Designing an antibody against a DUF3135 domain-containing protein

A helical surface that mixes exposed hydrophobic side chains with acidic and basic ones poses a chemical problem: a binder must cover the greasy parts while giving the charges either a partner or access to water. Our target, a DUF3135 domain-containing protein from Burkholderiales, presents such a site. Every structure here, and every gain, loss or tie in binding, is a computational estimate rather than a measurement.

The target sequence is: MDTKDSIDLARAERARLILEDPLVVEALADIRAELLAAWQASPARDTEGREHLFRFFKVAEKFELALKIHMETGALVSAHLRAEEERKSALTRAKEFLRG

The starting antibody Fv is: VH: QVQLVETGGGLVQPGGSLRLSCEASEINISGYFMTWVRQAPGKGLEWVSLIGPRGETYLSDSLKGRFTVSRDNSKNTMNLEMNSLRAGDTAVYYCARNRSFLRVYMDVWGQGTTVTVSS VL: AIQLTQSPSSLSASVGDRVTITCQATHDIMTSLNWYQQKPGKAPKLLIYDASKLHTGVPSRFSGSGFGTTFTFTISSLQPEDIATYFCHQGLGNPQIFGPGTKVEIK

Binder residues are labelled HC (heavy chain) or LC (light chain), and numbering is sequential along each chain. At the start, CDR-H3 lies against target L28, R32, F57, E61 and E64. CDR-H1 and CDR-H2 meet target E20, while CDR-L1 covers target W39 and F54. Each round alters the running best, initially this design, and is compared with it.

Round 1 pairs HC N28Y with LC D28T, and the variant is predicted to bind far more weakly. HC N28, in CDR-H1, only grazes target R16, whereas LC D28, in CDR-L1, hydrogen bonds to target W39 and forms a salt bridge with R50. Threonine cannot supply that charge, a plausible cost, but the variant has no reliable pose and the swaps cannot be separated.

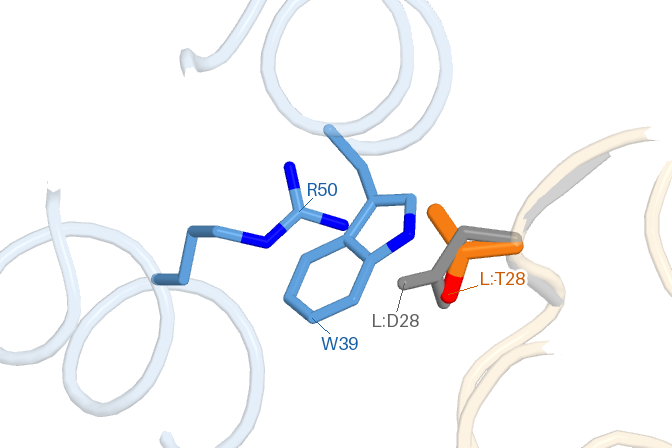
LC D28T near target W39 and R50, with the variant laid onto the earlier pose; in close-ups the old side chain is gray, the new one orange and target residues blue. In every panel, a dashed line is a polar contact in that particular model; only those that persist from model to model count as bonds in the text.

In round 2, HC S100W/R103Y is predicted to bind much more weakly. In the original CDR-H3, HC S100 hydrogen bonds to target E61 and E64, while HC R103 rests on F57 and pairs with E61. Two bulky rings may crowd this acidic patch, although no dependable pose emerges to show it.

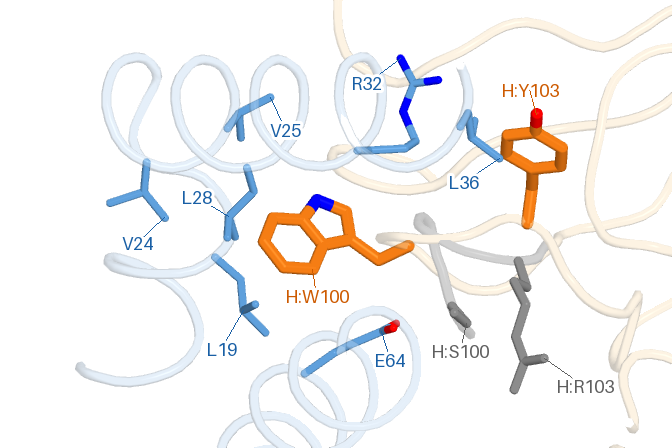
HC S100W/R103Y, with target residues including L28, R32 and E64.

Round 3 makes HC R103T, and predicted binding is tighter. Threonine trades the salt bridge to target E61 for a hydrogen bond and gives up the packing on F57; HC L102 also loses a backbone hydrogen bond to target E64. These losses do not explain a gain, though a short polar residue may fit the loop more easily. This becomes the running best.

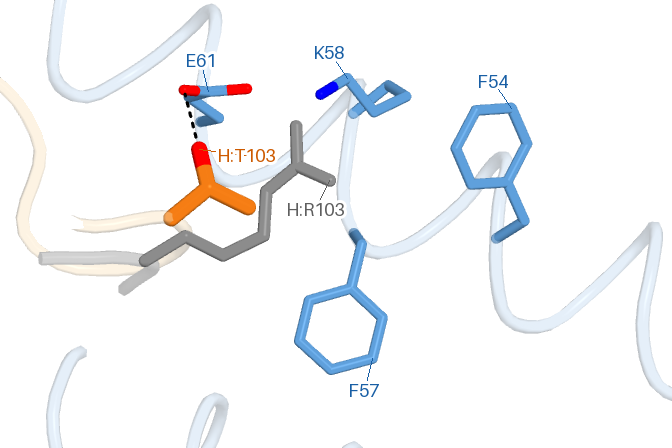
HC R103T beside target F54, F57, K58 and E61.

With LC T31D/S32A in round 4, predicted binding stays about the same. Aspartate keeps this CDR-L1 position against target F54 and adds a salt bridge to K58, while LC position 32 makes no lasting contact either way. An exposed ion pair may barely repay the cost of displacing water. Neither swap is kept.

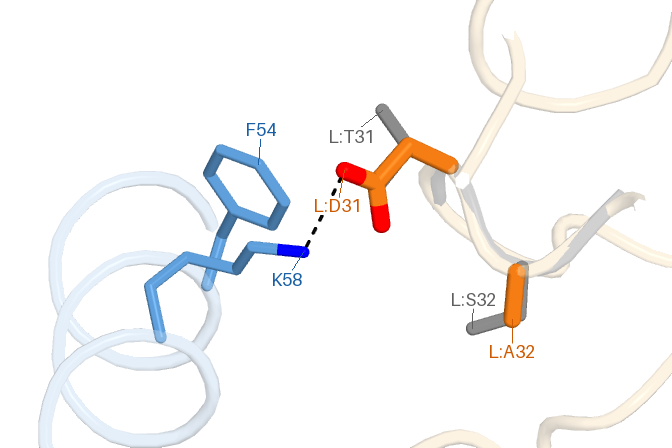
LC T31D/S32A near target F54 and K58.

Round 5 tries HC R97S/T103N, which is predicted to bind far more weakly. HC R97, at the base of CDR-H3, only brushes target E72, and HC T103 hydrogen bonds to E61. The variant has no credible pose, so we cannot tell which swap does the damage.

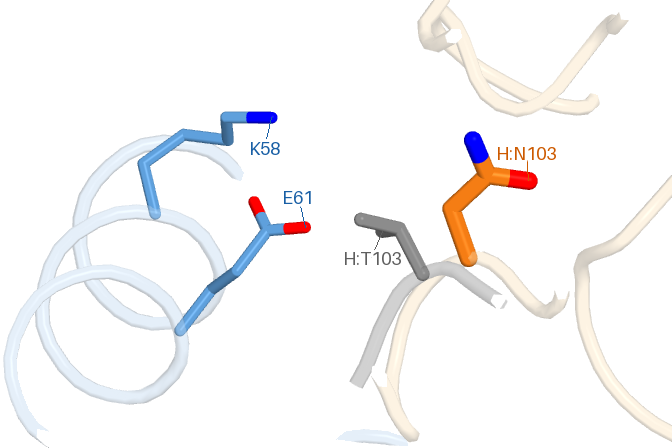
HC T103N near target K58 and E61.

LC T31F, in round 6, is predicted to bind more weakly. The ring extends the contact from target F54 to F57 and K58, but backbone hydrogen bonds vanish between LC D28 and target W39 and between HC G31 and target E20. The added bulk may shift the whole binder, so more local packing need not mean a better interface.

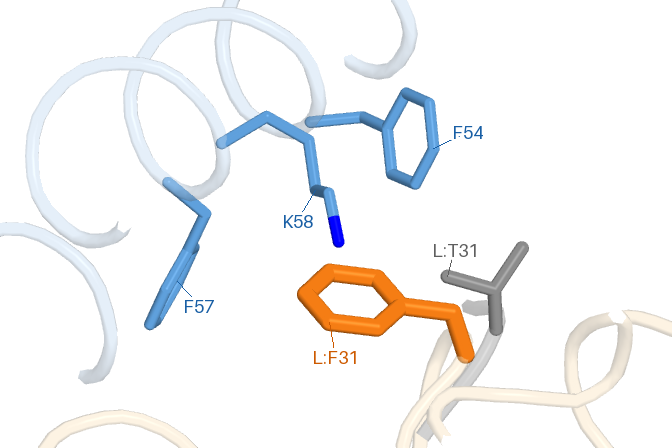
LC T31F against target F54, F57 and K58.

For HC E26D/R99K in round 7, the prediction is weaker binding. Both swaps conserve charge. HC position 26, in CDR-H1, keeps its salt bridge to target R82. In CDR-H3, lysine retains arginine's salt bridge to target E72, backbone hydrogen bond to K68 and packing on L65. The contacts leave the decline unexplained.

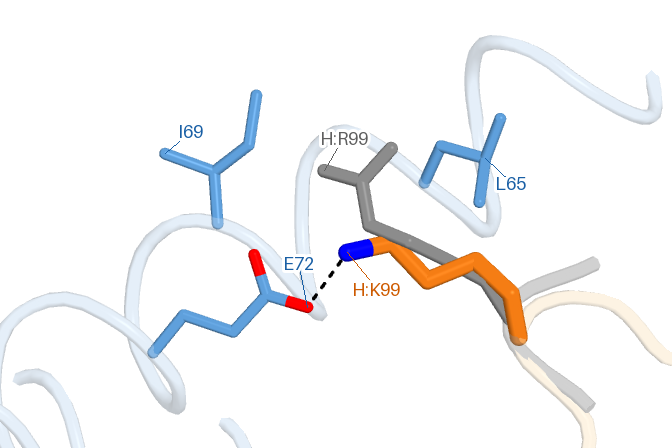
HC R99K beside target L65, I69 and E72.

Round 8 combines HC R99E with LC L92A and is predicted to bind much more weakly. Glutamate puts a negative charge where arginine paired with target E72, and now merely grazes K68. In CDR-L3, alanine loses leucine's backbone hydrogen bond to target R32 and most of its packing on L36 and F57. HC F101 also lets go of target R32, and new light-chain contacts around W39 do not compensate. Either swap could be responsible.

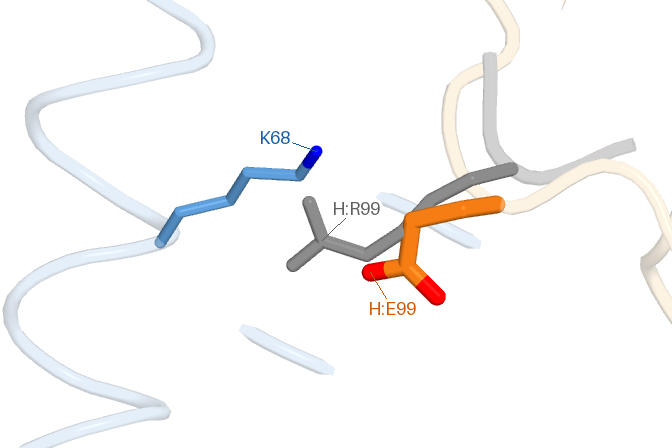
HC R99E near target K68, with the old binder laid onto the new pose.

Round 9 tests HC R97T alone, and predicted binding is far weaker. Only a glancing contact with target E72 disappears locally, but CDR-H1 loses contacts with target R16, E20 and K68. The arginine probably supports the surrounding loops, which could also account for round 5. A residue can matter while hardly meeting the target.

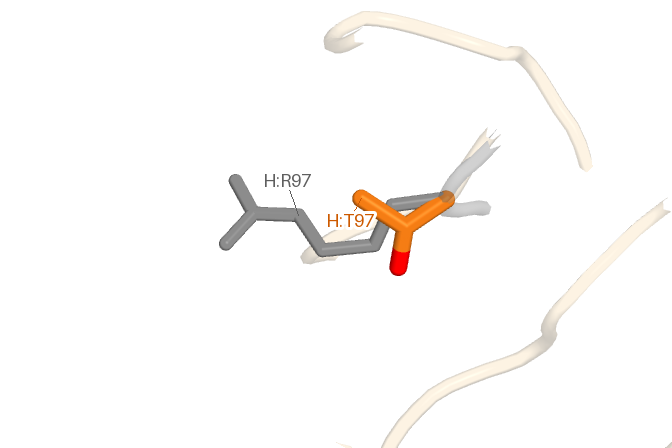
HC R97T, with the old binder laid onto the new pose and no target residue close enough to draw.

In round 10, HC Y32W/F101L is predicted to bind more weakly. Tryptophan in CDR-H1 still lies on target K68 and M71, but touches E72 without tyrosine's hydrogen bond. Leucine in CDR-H3 keeps the backbone hydrogen bonds to target R32 and E64 but no longer reaches A29. Either small loss may contribute.

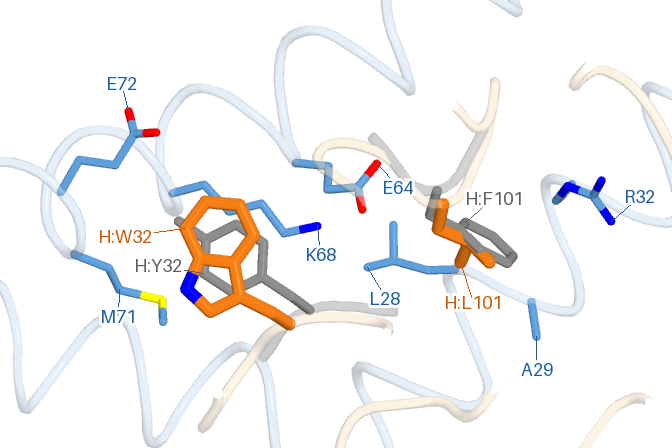
HC Y32W/F101L with target residues including A29, R32, K68, M71 and E72.

HC Y32R follows in round 11 and is predicted to bind far more weakly, with no trustworthy pose. Arginine might seem a partner for target E72, but it removes the ring lying on K68 and M71 and brings a positive charge near that lysine. Those drawbacks may outweigh any pairing.

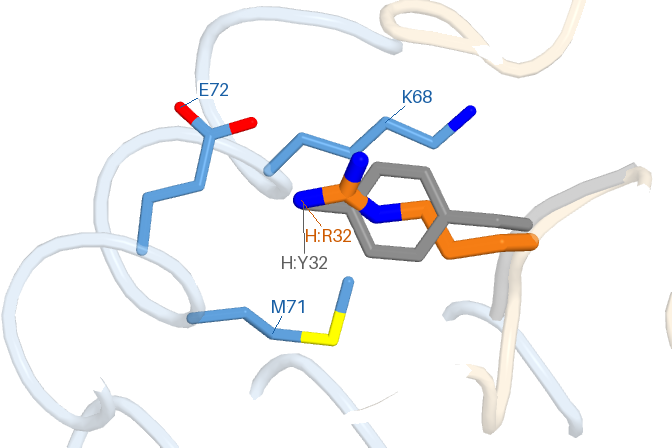
HC Y32R near target K68, M71 and E72, with the variant laid onto the earlier pose.

Round 12 introduces HC N28T/L102F, which is predicted to bind more tightly. HC position 28 stays peripheral, brushing target M71 instead of R16. In CDR-H3, phenylalanine keeps leucine's contacts with target R32, F57, A60 and E61, reaches L28 and I31, and adds a backbone hydrogen bond to R32. It seems to fill a largely hydrophobic pocket, although HC Y32 loses its hydrogen bond to target E72. Both swaps enter the running best.

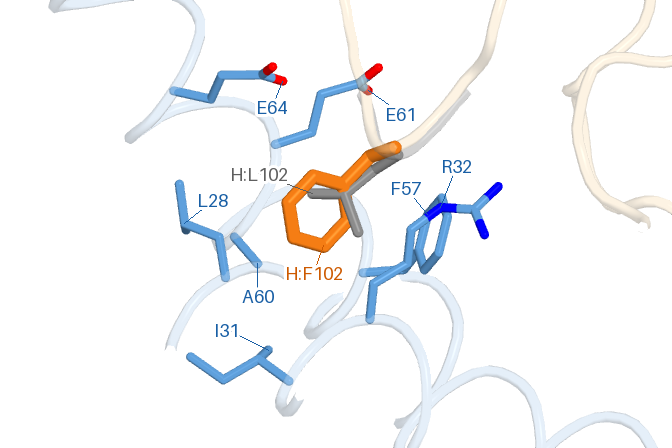
HC L102F among target L28, I31, R32, F57, A60, E61 and E64.

Round 13 reverts one of them with HC F102L, and predicted binding is weaker. The contacts with target L28 and I31 go, along with the backbone hydrogen bond to R32. Because HC T28 remains, this isolates the benefit of phenylalanine, most likely its deeper reach. The ring stays.

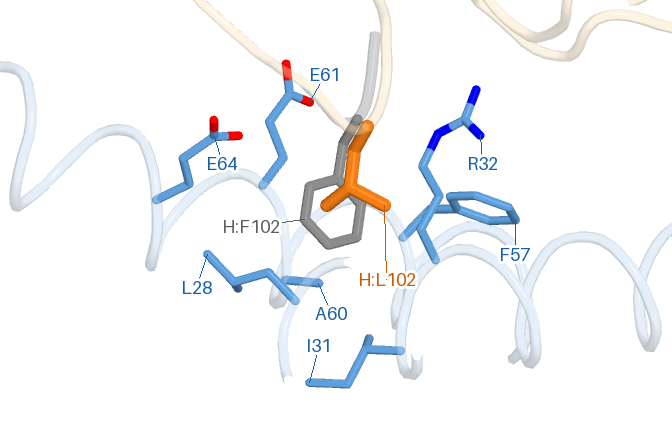
HC F102L among target L28, I31, R32, F57, A60, E61 and E64.

LC T31D, alone in round 14, is predicted to bind about as tightly as the running best. Threonine by now hydrogen bonds to target K58, and aspartate converts that to a salt bridge while staying on F54. LC K53 also comes near target K58, so repulsion may offset any benefit. Threonine is retained.

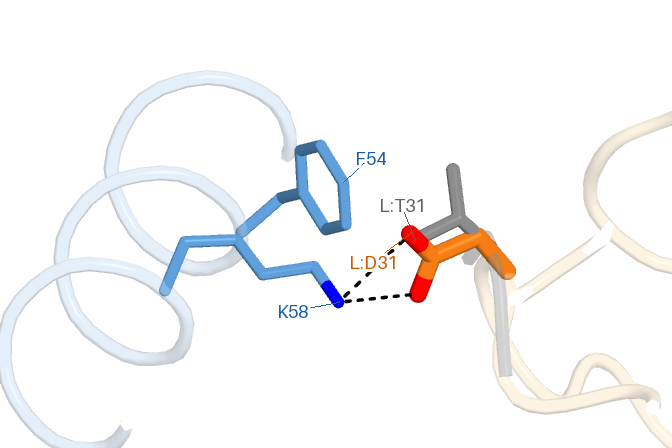
LC T31D beside target F54 and K58.

Round 15 joins HC S100L to LC G93I, and the design is predicted to bind more tightly. Leucine gives up serine's hydrogen bonds to target E61 and E64 but packs against both, and against L65 and K68. Charged side chains have hydrocarbon stems, which leucine can cover. The CDR-L3 isoleucine only skims target Q40, yet neighbouring LC G91 gains a backbone hydrogen bond to target R32, and HC F102 gains one to E64. Credit cannot be divided, and both swaps are carried forward.

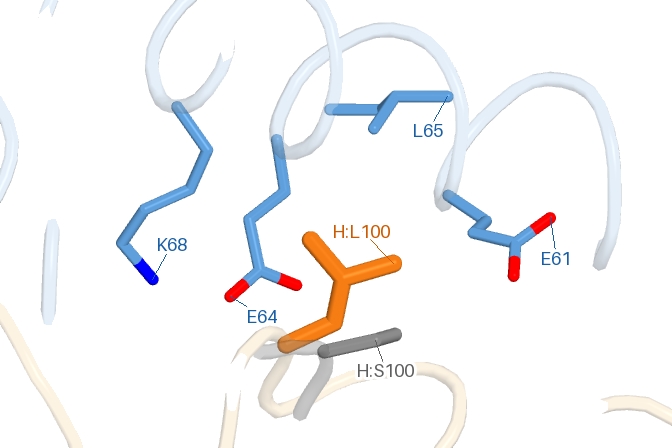
HC S100L against target E61, E64, L65 and K68.

With LC M30F in round 16, predicted binding is much weaker. Methionine in CDR-L1 nestles among target W39, F54 and F57, whereas phenylalanine misses F57. LC G91 loses its bond to target R32, and HC L100 leaves target K68. A flexible chain probably fits this aromatic cluster better than a rigid ring.

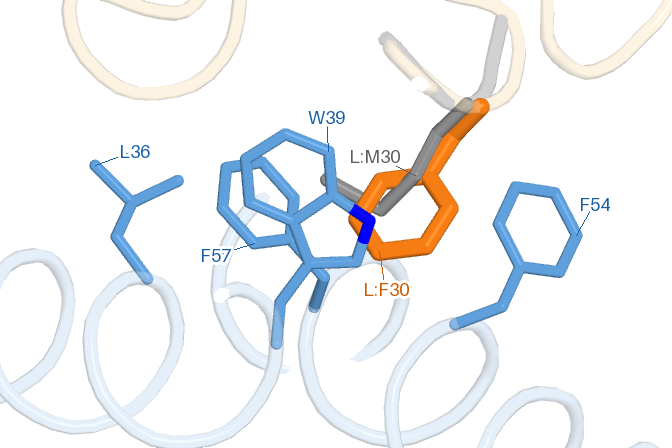
LC M30F near target L36, W39, F54 and F57.

In round 17, HC G31R/LC I93Q is predicted to bind far more weakly. HC G31, in CDR-H1, makes a backbone hydrogen bond to target E20, while LC I93 has only a light touch on Q40. Arginine may not fit where glycine approaches so closely, but without a reliable pose that remains conjecture.

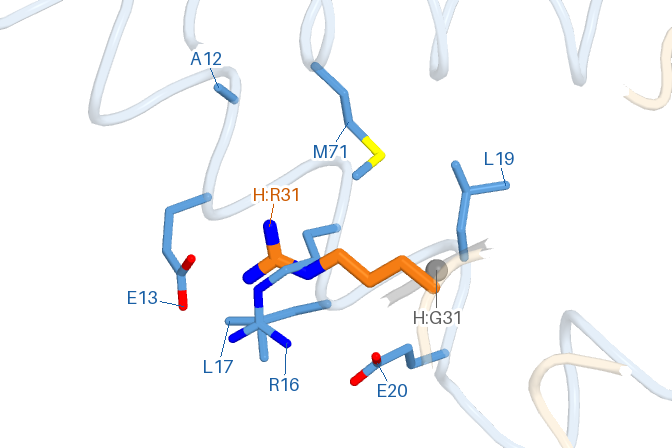
HC G31R near target R16, L19, E20 and M71, with the variant laid onto the earlier pose.

The best design overall comes from round 15 and carries HC N28T/S100L/L102F/R103T and LC G93I. It has a confidently modelled interface and is predicted to bind much more tightly than the start.

Its sequence is: VH: QVQLVETGGGLVQPGGSLRLSCEASEITISGYFMTWVRQAPGKGLEWVSLIGPRGETYLSDSLKGRFTVSRDNSKNTMNLEMNSLRAGDTAVYYCARNRLFFTVYMDVWGQGTTVTVSS VL: AIQLTQSPSSLSASVGDRVTITCQATHDIMTSLNWYQQKPGKAPKLLIYDASKLHTGVPSRFSGSGFGTTFTFTISSLQPEDIATYFCHQGLINPQIFGPGTKVEIK

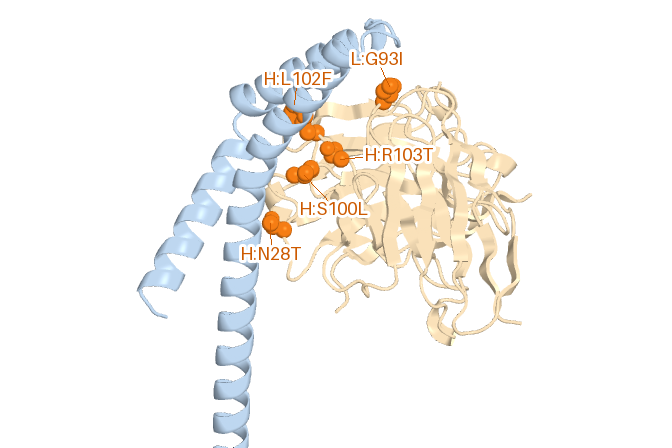
The whole final complex, with the target pale blue, the binder pale orange and side chains that differ from the start as orange spheres.

For this target, the predictions favor a hydrophobic CDR-H3 tip with backbone hydrogen bonds to target R32 and E64. Phenylalanine at HC 102, reaching target L28, I31 and F57, has the clearest support, along with threonine at HC 103 facing E61. Leucine at HC 100 and phenylalanine at HC 101 complete the tip, though both are tested only alongside other swaps.

Around that core, the predictions favor flexible LC M30 in the target's aromatic cluster, a small polar residue at LC 31, the HC Y32 ring on target K68 and M71, and arginine at HC 97 as a likely loop support. Paired swaps argue more tentatively for keeping HC R99 opposite target E72, LC D28 opposite R50, LC L92 on L36 and HC G31 beside E20. They give no reason to add a salt bridge to target K58, and they advise against phenylalanine at LC 30 or 31 and arginine at HC 32.